User: The target is a cation transporter from Gammaproteobacteria, possibly just one domain of it.
Target sequence: MNEINLEQVRAAMFTDPGVKAVDDLRLVPAKEHGRAIAATITVAAPSVDLDLVHAVTARVLADQFGIDQVMLCFNDPGPVPPPPTAAPLKKL
Starting minibinder sequence: SAPPGGPPSDEVILLLFDLRDAVERGDDREVERIARRIWRELGGSPEAARWLRDMIARFRRARAAR

Predicted starting complex, target first:
């Protein structure tokens, strides 16, 4: 509990069958009291619900390791949603 | 697709947490401000801008589903 084993964390992230690969897994210093983790996830298929993957993964990591905050970046095939009618971000 | 410029730095990850918090508050001005900061940190490319739009869209869907 005092030390997080990243190999065990990585293994736990495969609990969701939509997770095909986990890369760049690391602990990130949290500004607040707590522990944060970041990783890049490759999903098993384009149809995988990324929001659900995040929710399941965050729950598993909180329950098993006490990890408070999870930031997941999703790898190929970019989870670009098909609604291209309006970008949510204004022009940059 | 993979984040442009390789794995995000710890600073970028912390800004992404701030970005998600701003989305959850509905603070669109802060979303734009933080997104521009992240965009510059990622090299200011069109690829980074598209990646950020996708991230913001995901955060917005998560907010709407709650």
């Amino acid at each position: 509990m005092n030390e997080i084993n990243l190999e065990q964390v990585r293994a736990a992230m495969f609990t969701d069958p939509g997770v095909k690969a986990v890369d760049d897994l690391r602990l990130v210093p949290a500004k607040e009291h707590g522990r944060a983790i970041a990783a890049t996830i490759t999903v098993a298929a384009p149809s995988v619900d990324l929001d659900l993957v995040h929710a399941v993964t965050a729950r598993v990591l909180a329950d098993q390791f006490g990890i408070d905050q999870v930031m997941l970046c999703f790898n190929d095939p970019g989870p670009v949603p098909p609604p291209p009618t309006a970008a949510p971000l204004k022009k940059l | 697709s993979a984040p442009p410029g390789g794995p995000p730095s710890d600073e970028v990850i912390l800004l992404l947490f701030d970005l998600r918090d701003a989305v959850e508050r509905g603070d669109d001005r802060e979303v734009e401000r933080i997104a521009r900061r992240i965009w510059r940190e990622l090299g200011g490319s069109p690829e980074a801008a598209r990646w950020l739009r996708d991230m913001i869209a995901r955060f917005r869907r998560a907010r709407a589903a709650r």
Structures and outcomes here are all computed, none measured: each effect reflects how a structure prediction model rates the interface. Trial 1 makes two substitutions in the starting design, Asp10 to Asn in helix 1 and Ala49 to Arg in helix 3. What happens?

Expert: In the starting design, Asp10 forms a salt bridge with the target's Arg26, while Ala49 only grazes the target's Leu92. The double variant is a better predicted binder, so both substitutions are carried forward. Asn10 now hydrogen-bonds to Arg26, Arg49 holds no lasting contact, and the binder sits somewhat differently. These contacts don't explain the gain, and the two changes can't be credited separately.

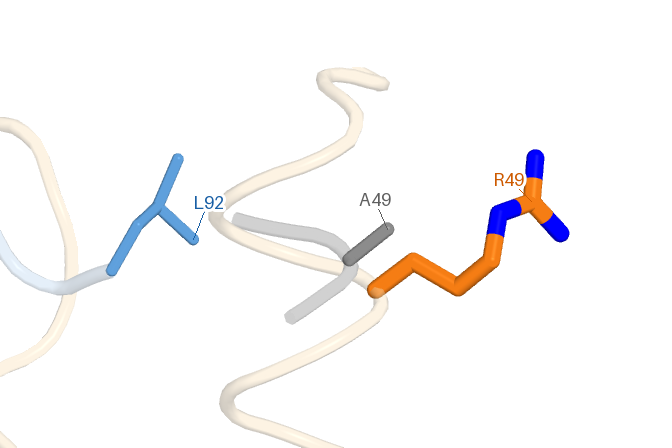
Ala49 to Arg, with the old side chain in gray, the new one in orange and the target's Leu92 in blue. Here and below, any dashes link polar atoms that lie close in one sampled model; a bond that most other predictions lack is treated as absent in the text.

User: Trial 2 changes the loop before helix 1: Pro8 to Gly. What does Pro8 do there?

Expert: Its backbone hydrogen-bonds to the target's Arg26. With Gly, the modelled interface deteriorates severely, and the incumbent stays. The model no longer places the binder with confidence, so no new contacts can be read. Gly is more flexible than Pro, so the loop may lose the shape that presents its backbone to Arg26.

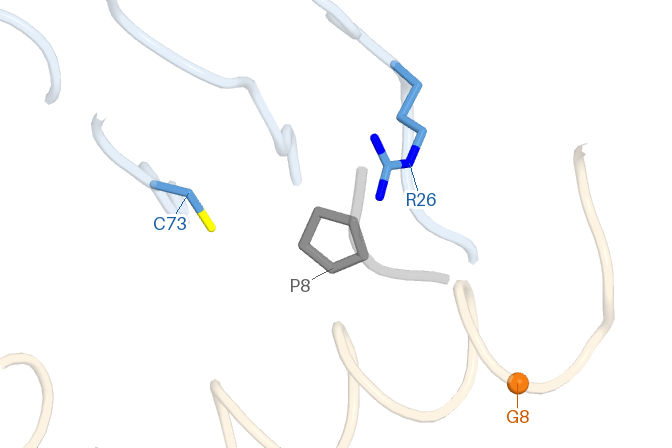
Pro8 to Gly, laid onto the earlier design's pose, with the target's Arg26 and Cys73.

User: Trial 3 pairs Pro3 to Arg, in the same loop, with Arg20 to Lys in helix 1. Both new residues are positively charged. Does that work?

Expert: In the incumbent, Pro3 brushes the target's Cys73, and the Arg20 side chain hydrogen-bonds to the backbone of Val70. Predicted affinity falls, so neither substitution is kept. Arg3 finds no stable partner, Lys20 only skims Met71, and the binder shifts. Losing the hydrogen bond to Val70 may contribute, but the pair can't be separated.

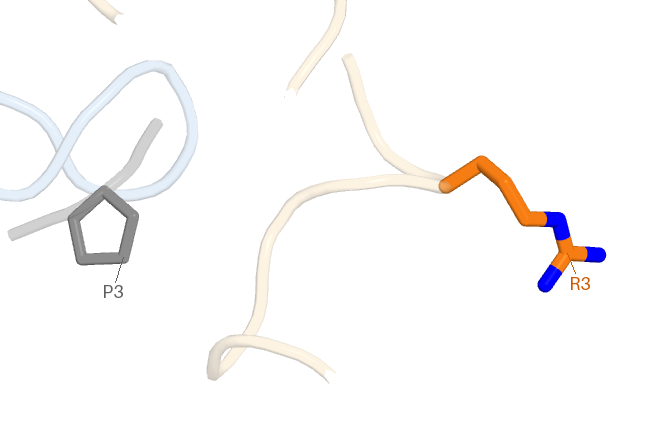
Pro3 to Arg, with the old binder laid onto the new pose; no target residue is close enough to be drawn.

User: Trial 4 has three substitutions: Leu14 to Asn and Arg20 to Glu in helix 1, and Trp39 to Tyr in helix 2. What is at stake?

Expert: Leu14 rests against the target's Val28, Arg20 has its hydrogen bond to the Val70 backbone, and Trp39 has no lasting contact with the target. The trio is computed to be favorable and becomes the incumbent. Asn14 lies lightly near Val28, Pro29 and Lys31, Glu20 touches Met71 only slightly, and Tyr39 still makes no stable contact. The binder's position changes too. The listed contacts look weaker, not stronger, so they leave the gain unexplained.

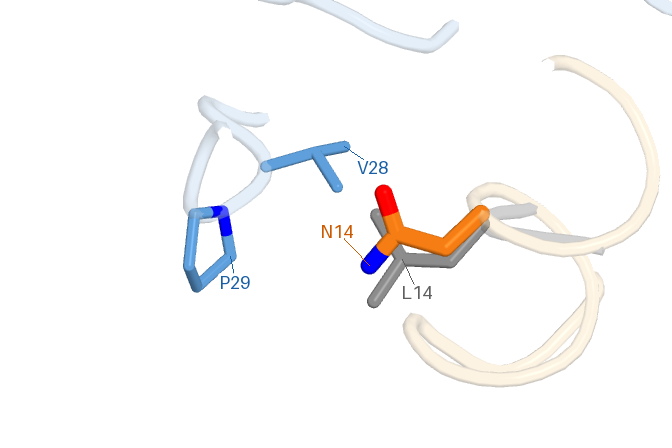
Leu14 to Asn, with the target's Val28 and Pro29.

User: Trial 5 is a single substitution in helix 3, Met55 to Leu. One hydrophobic side chain replaces another. Is it neutral?

Expert: Met55 makes only light contact with the target's Met71 and Leu72, yet the Leu variant is a much poorer predicted binder. The incumbent keeps Met55. Leu55 has no lasting contact, and the whole binder moves. Leu is branched where Met is not, so it may fit this spot less well, but such slight contacts hardly account for so large a drop.

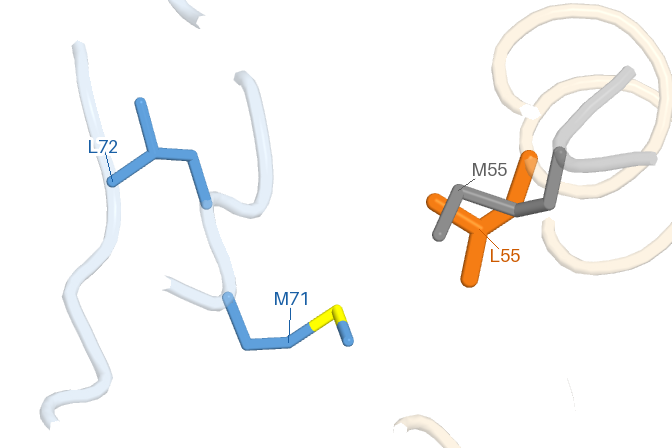
Met55 to Leu, with the target's Met71 and Leu72.

User: Trial 6 stays in helix 3 with Trp51 to Phe, a smaller aromatic ring. What does Trp51 touch?

Expert: It lies against the target's Cys73. The modelled interface improves with Phe, which joins the incumbent. Phe51 covers the same Cys73, so the contacts alone don't show where the gain comes from. One possibility is that the smaller ring is easier to accommodate.

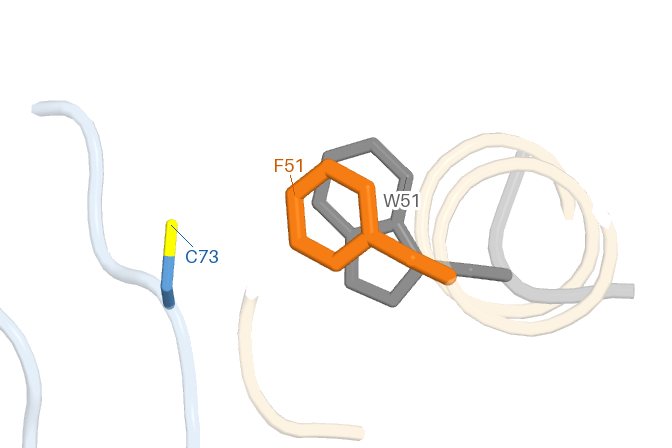
Trp51 to Phe, with the target's Cys73.

User: Trial 7 tests that position again, Phe51 to Arg. Can a long, charged side chain take over?

Expert: Phe51 sits against Cys73. Predicted affinity falls sharply with Arg, and the incumbent is unchanged. Arg51 only glances off the target's Phe74, Asn75 and Asp76. Contacts made by Ala2, Pro3 and Asn10 also disappear, including the backbone hydrogen bond between Ala2 and Phe74. A charged group is probably a poor replacement for an aromatic ring beside Cys73.

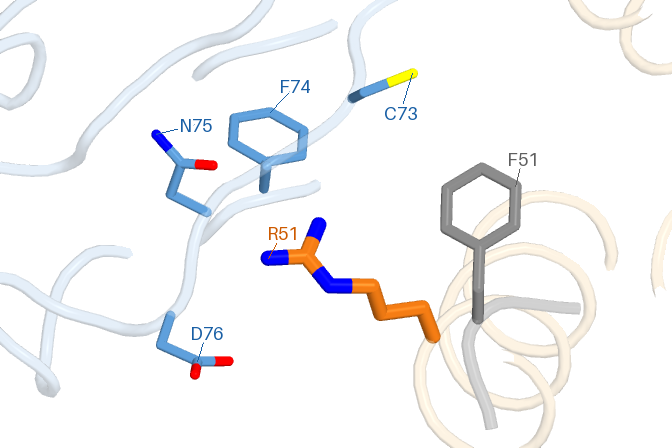
Phe51 to Arg, with the target's Cys73, Phe74, Asn75 and Asp76.

User: Trial 8 combines Ser1 to Phe, at the start of the loop, with Asp18 to Pro inside helix 1. What are the old contacts?

Expert: Ser1 lightly meets the target's Phe74 and Asp76, and Asp18 forms a salt bridge with Lys31. Together the substitutions are computed to be strongly unfavorable, and both are dropped. Neither new residue holds a stable contact. Pro8 gains contact with Cys73, but Ala2, Pro3 and Asn10 lose theirs. Pro fits badly inside a helix and can't replace the acid's charge, a likely part of the problem, though Phe1 isn't tested separately.

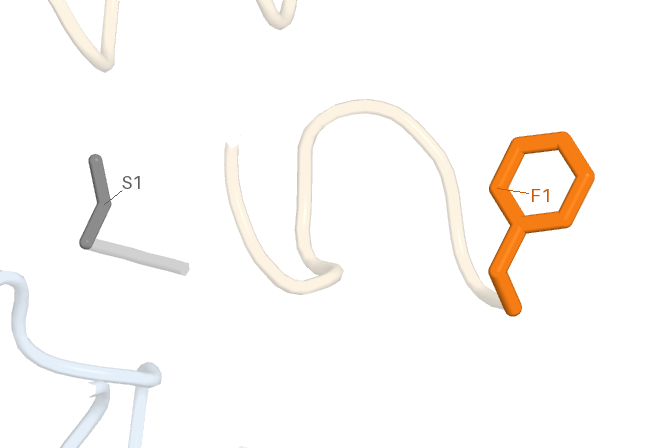
Ser1 to Phe, with the old binder laid onto the new pose; no target residue is close enough to be drawn.

User: Trial 9 makes position 10 in helix 1 much larger: Asn10 to Trp. Is there surface for it to cover?

Expert: In the incumbent, Asn10 rests against the target's Val28. Trp10 reaches more, lying against Arg26, Leu27, Val28 and Pro29, but this is a poorer predicted binder, and Asn10 stays. Glu20 gains contact with Met71, while Ile13 loses its contact there and Asn14 loses both its hydrogen bond to the Pro29 backbone and its contact with Lys31. The bulky ring probably gains its own contacts at its neighbors' expense.

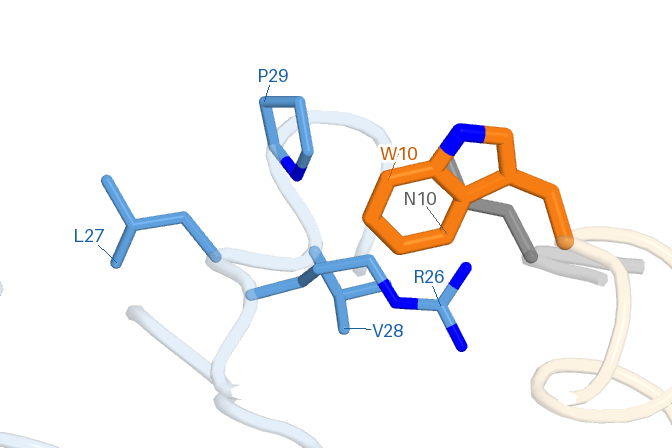
Asn10 to Trp, with the target's Arg26, Leu27, Val28 and Pro29.

User: Trial 10 removes two positive charges from helix 3: Arg58 to Ala and Arg61 to Leu. What do those arginines hold?

Expert: The Arg58 side chain hydrogen-bonds to the backbone of the target's Leu72 and lies against Phe74. Arg61 forms a salt bridge with Asp51. The modelled interface deteriorates badly without them, so both stay. Ala58 barely reaches Asp51, and Leu61 turns to Ala86. Neither replacement can restore the lost polar contacts, a plausible cause, but the two losses can't be weighed separately.

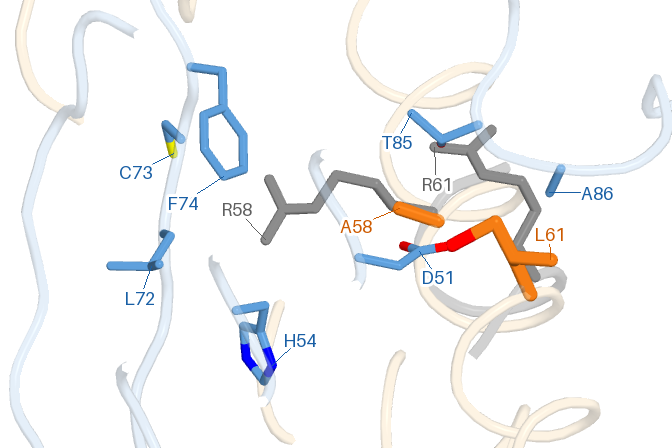
Arg58 to Ala and Arg61 to Leu, with the target's Asp51, Leu72, Phe74 and Ala86 among the residues drawn.

User: Trial 11 puts Ile13 to Pro in helix 1 and Arg61 to Ile in helix 3. What does Ile13 contribute?

Expert: Ile13 nestles against the target's Val28, Ala38 and Met71, while Arg61 again pairs with Asp51. The double variant is a far poorer predicted binder, and the incumbent holds. The model gives no trustworthy placement, so the new contacts are unknown. Pro may disturb the helix, and Ile can't form Arg61's salt bridge; either or both could matter.

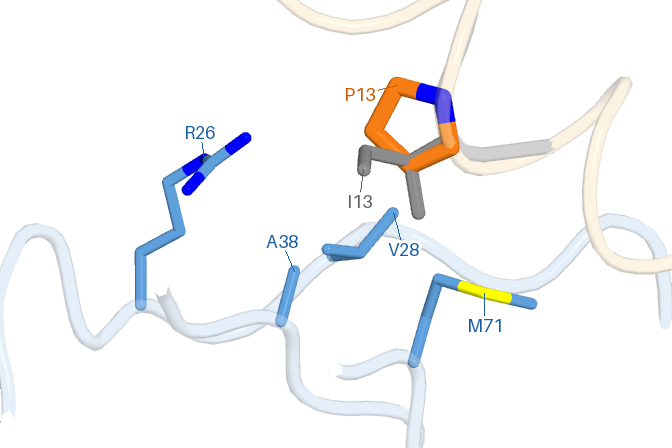
Ile13 to Pro, laid onto the earlier design's pose, with the target's Arg26, Val28, Ala38 and Met71.

User: Trial 12 returns to the loop with Pro7 to Tyr. What changes for the target's Asp24?

Expert: Pro7 already touches Asp24. With Tyr, predicted affinity is essentially unchanged, so the substitution isn't carried forward. Tyr7 spreads over Asp23, Asp24 and Thr40, but Asn10 loses its contact with Val28 and Asn14 its contact with Lys31. The larger side chain's gains may simply be offset by those losses.

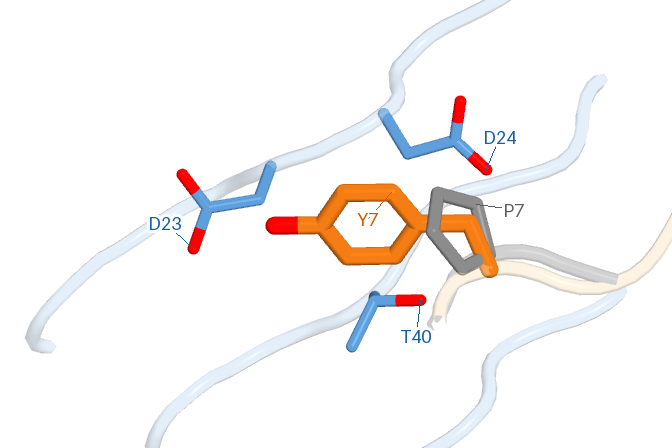
Pro7 to Tyr, with the old binder laid onto the new pose and the target's Asp23, Asp24 and Thr40.

User: Trial 13 makes three substitutions: Pro8 to Lys in the loop, and Met55 to Leu and Arg61 to Lys in helix 3. Arg61 at least keeps its charge. Is that enough?

Expert: The old residues supply Pro8's backbone hydrogen bond to Arg26, Met55's light touch on Met71 and Leu72, and Arg61's salt bridge with Asp51. The trio is computed to be very unfavorable, and none of it is kept. No reliable pose emerges. Met55 to Leu is already costly alone in trial 5, so this result says little about Lys8 or Lys61.

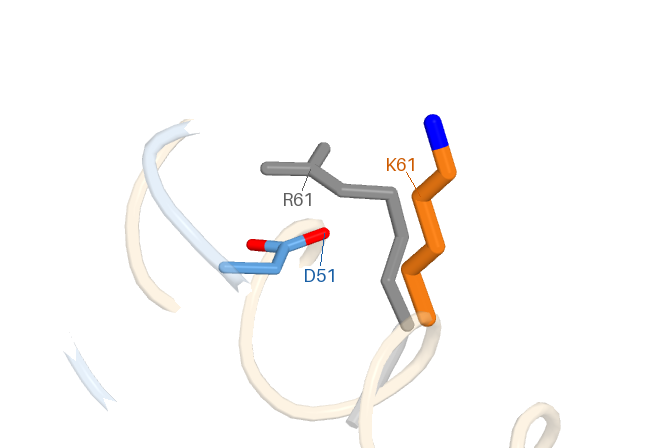
Arg61 to Lys, laid onto the earlier design's pose, with the target's Asp51.

User: Trial 14 rewrites three neighbors in helix 1: Leu16 to Glu, Phe17 to Trp and Asp18 to Tyr. What do they cover?

Expert: Leu16 lies against the target's Met71; Phe17 spans Ala36, Gln69, Val70 and Met71; Asp18 pairs with Lys31. Predicted affinity drops steeply, and the incumbent remains. The pose is too uncertain to interpret. Placing a charge where Leu16 meets Met71 and removing one opposite Lys31 both look harmful, but the trial can't apportion blame.

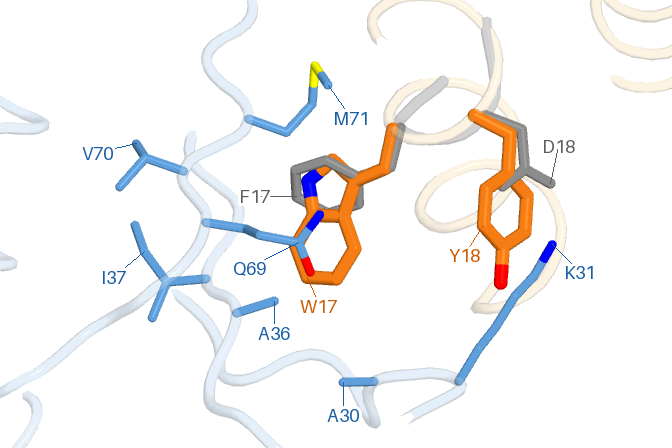
Phe17 to Trp and Asp18 to Tyr, laid onto the earlier design's pose, with the target's Lys31, Ala36, Gln69, Val70 and Met71 among the residues drawn.

User: Trial 15 changes position 16 alone, Leu16 to Arg. Does this help separate the effects?

Expert: It does for this position. Leu16 rests on Met71, and replacing it with Arg makes a far poorer predicted binder, so Leu16 stays. Again the model commits to no pose. A charged side chain is likely a poor match for the hydrophobic surface around Met71.

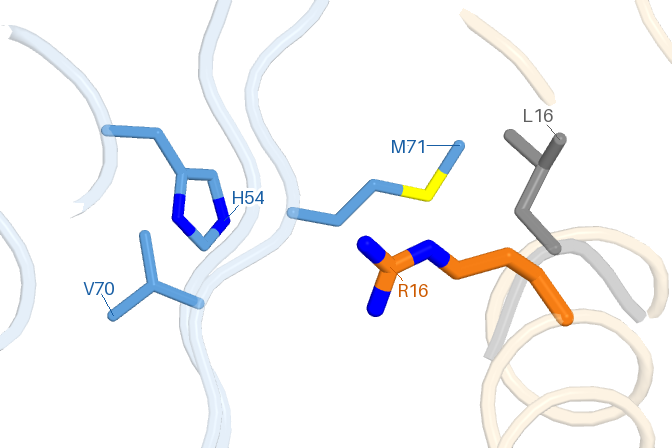
Leu16 to Arg, with the target's His54, Val70 and Met71.

User: Trial 16 joins Pro3 to Leu in the loop with Asp18 to Lys in helix 1, reversing a charge. What follows?

Expert: Pro3 sits against Cys73, and Asp18 has its salt bridge with Lys31. The modelled interface deteriorates, though not drastically, and neither substitution is adopted. Leu3 has no lasting contact, and Lys18 only grazes Lys31. Ala2 loses its backbone hydrogen bond to Phe74, and Asn14 its contacts with Pro29 and Lys31. Like charges at position 18 and Lys31 should repel, but Leu3 may also contribute.

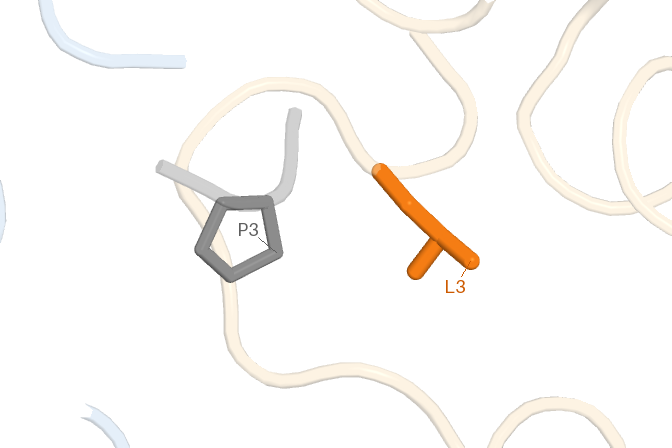
Pro3 to Leu, with the old binder laid onto the new pose; no target residue is close enough to be drawn.

User: Trial 17 substitutes Ala2 to Tyr, Asp18 to Glu and Arg58 to Val. Glu keeps the acid at 18. What of the others?

Expert: Ala2 shares a backbone hydrogen bond with Phe74, and Arg58 holds the Leu72 backbone and Phe74. The combination is computed to be highly unfavorable and is rejected. Tyr2 hydrogen-bonds to Asp24 and touches Thr40 and Asn75, Glu18 only skims Lys31, and Val58 moves to Leu50, Asp51 and Val80 as the binder relocates. Val can't make Arg58's side-chain hydrogen bond, one possible reason among three changes.

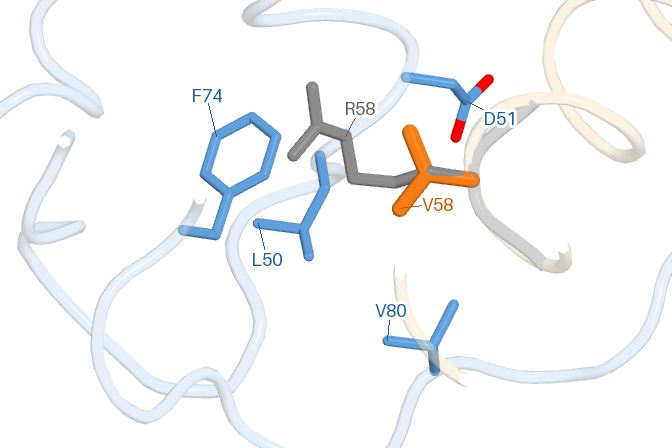
Arg58 to Val, with the old binder laid onto the new pose and the target's Leu50, Asp51, Phe74 and Val80.

User: Trial 18 revisits helix 3 with Met55 to Phe. Could an aromatic ring make more of that light contact?

Expert: Met55 only brushes Met71 and Leu72, and Phe55 does settle against Met71. Even so, predicted affinity falls greatly, and Met55 stays. Phe59 loses its own contact with Met71, and Arg61 no longer lies snugly along Asp51. The larger ring probably crowds out its neighbors.

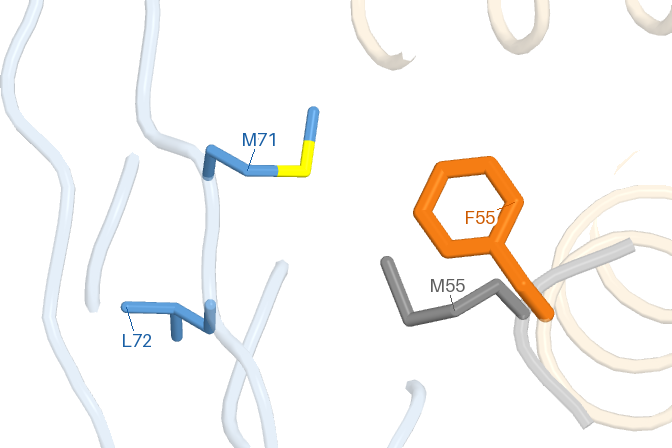
Met55 to Phe, with the target's Met71 and Leu72.

User: Which design is best overall, and what separates it from the start?

Expert: The best is the incumbent set in trial 6, a far better predicted binder than the start. It carries Asp10 to Asn, Leu14 to Asn, Arg20 to Glu, Trp39 to Tyr, Ala49 to Arg and Trp51 to Phe.
Final sequence: SAPPGGPPSNEVINLLFDLEDAVERGDDREVERIARRIYRELGGSPEARRFLRDMIARFRRARAAR

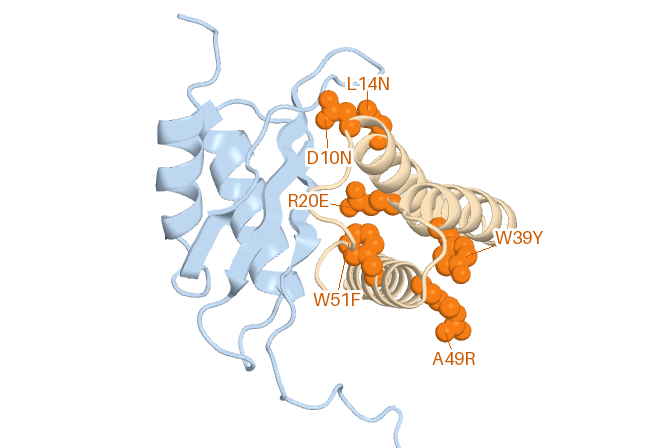
The whole final complex, with the target in pale blue, the binder in pale orange and the side chains that differ from the start as orange spheres.

User: So what does this target want from a binder?

Expert: The predictions favor a hydrophobic center framed by polar contacts. In helix 1, Ile13, Leu16 and Phe17 cover Val28, Ala36, Ala38, Val70 and Met71. Leu16 has the clearest support, since Arg alone there is very costly. In helix 3, position 51 favors an aromatic side chain against Cys73, with Phe ahead of Trp and Arg far behind. Met55 is best left alone: Leu and Phe each fail singly.

Around that center, the predictions favor keeping Asp18 opposite Lys31, Arg58 at the Leu72 backbone and Arg61 opposite Asp51. Every replacement tried at these three positions loses, but always alongside other changes, so their separate value is uncertain. Position 10 suits a modest polar side chain better than Trp. Asn14 and Glu20 belong to a winning group, without individual proof.

In the loop, Pro8 looks important, while Pro7 tolerates Tyr without benefit. The main things to avoid are charges at positions 16 and 51, proline inside helix 1, and bulk that gains contacts by displacing its neighbors. Whether any of these designs truly binds remains unknown.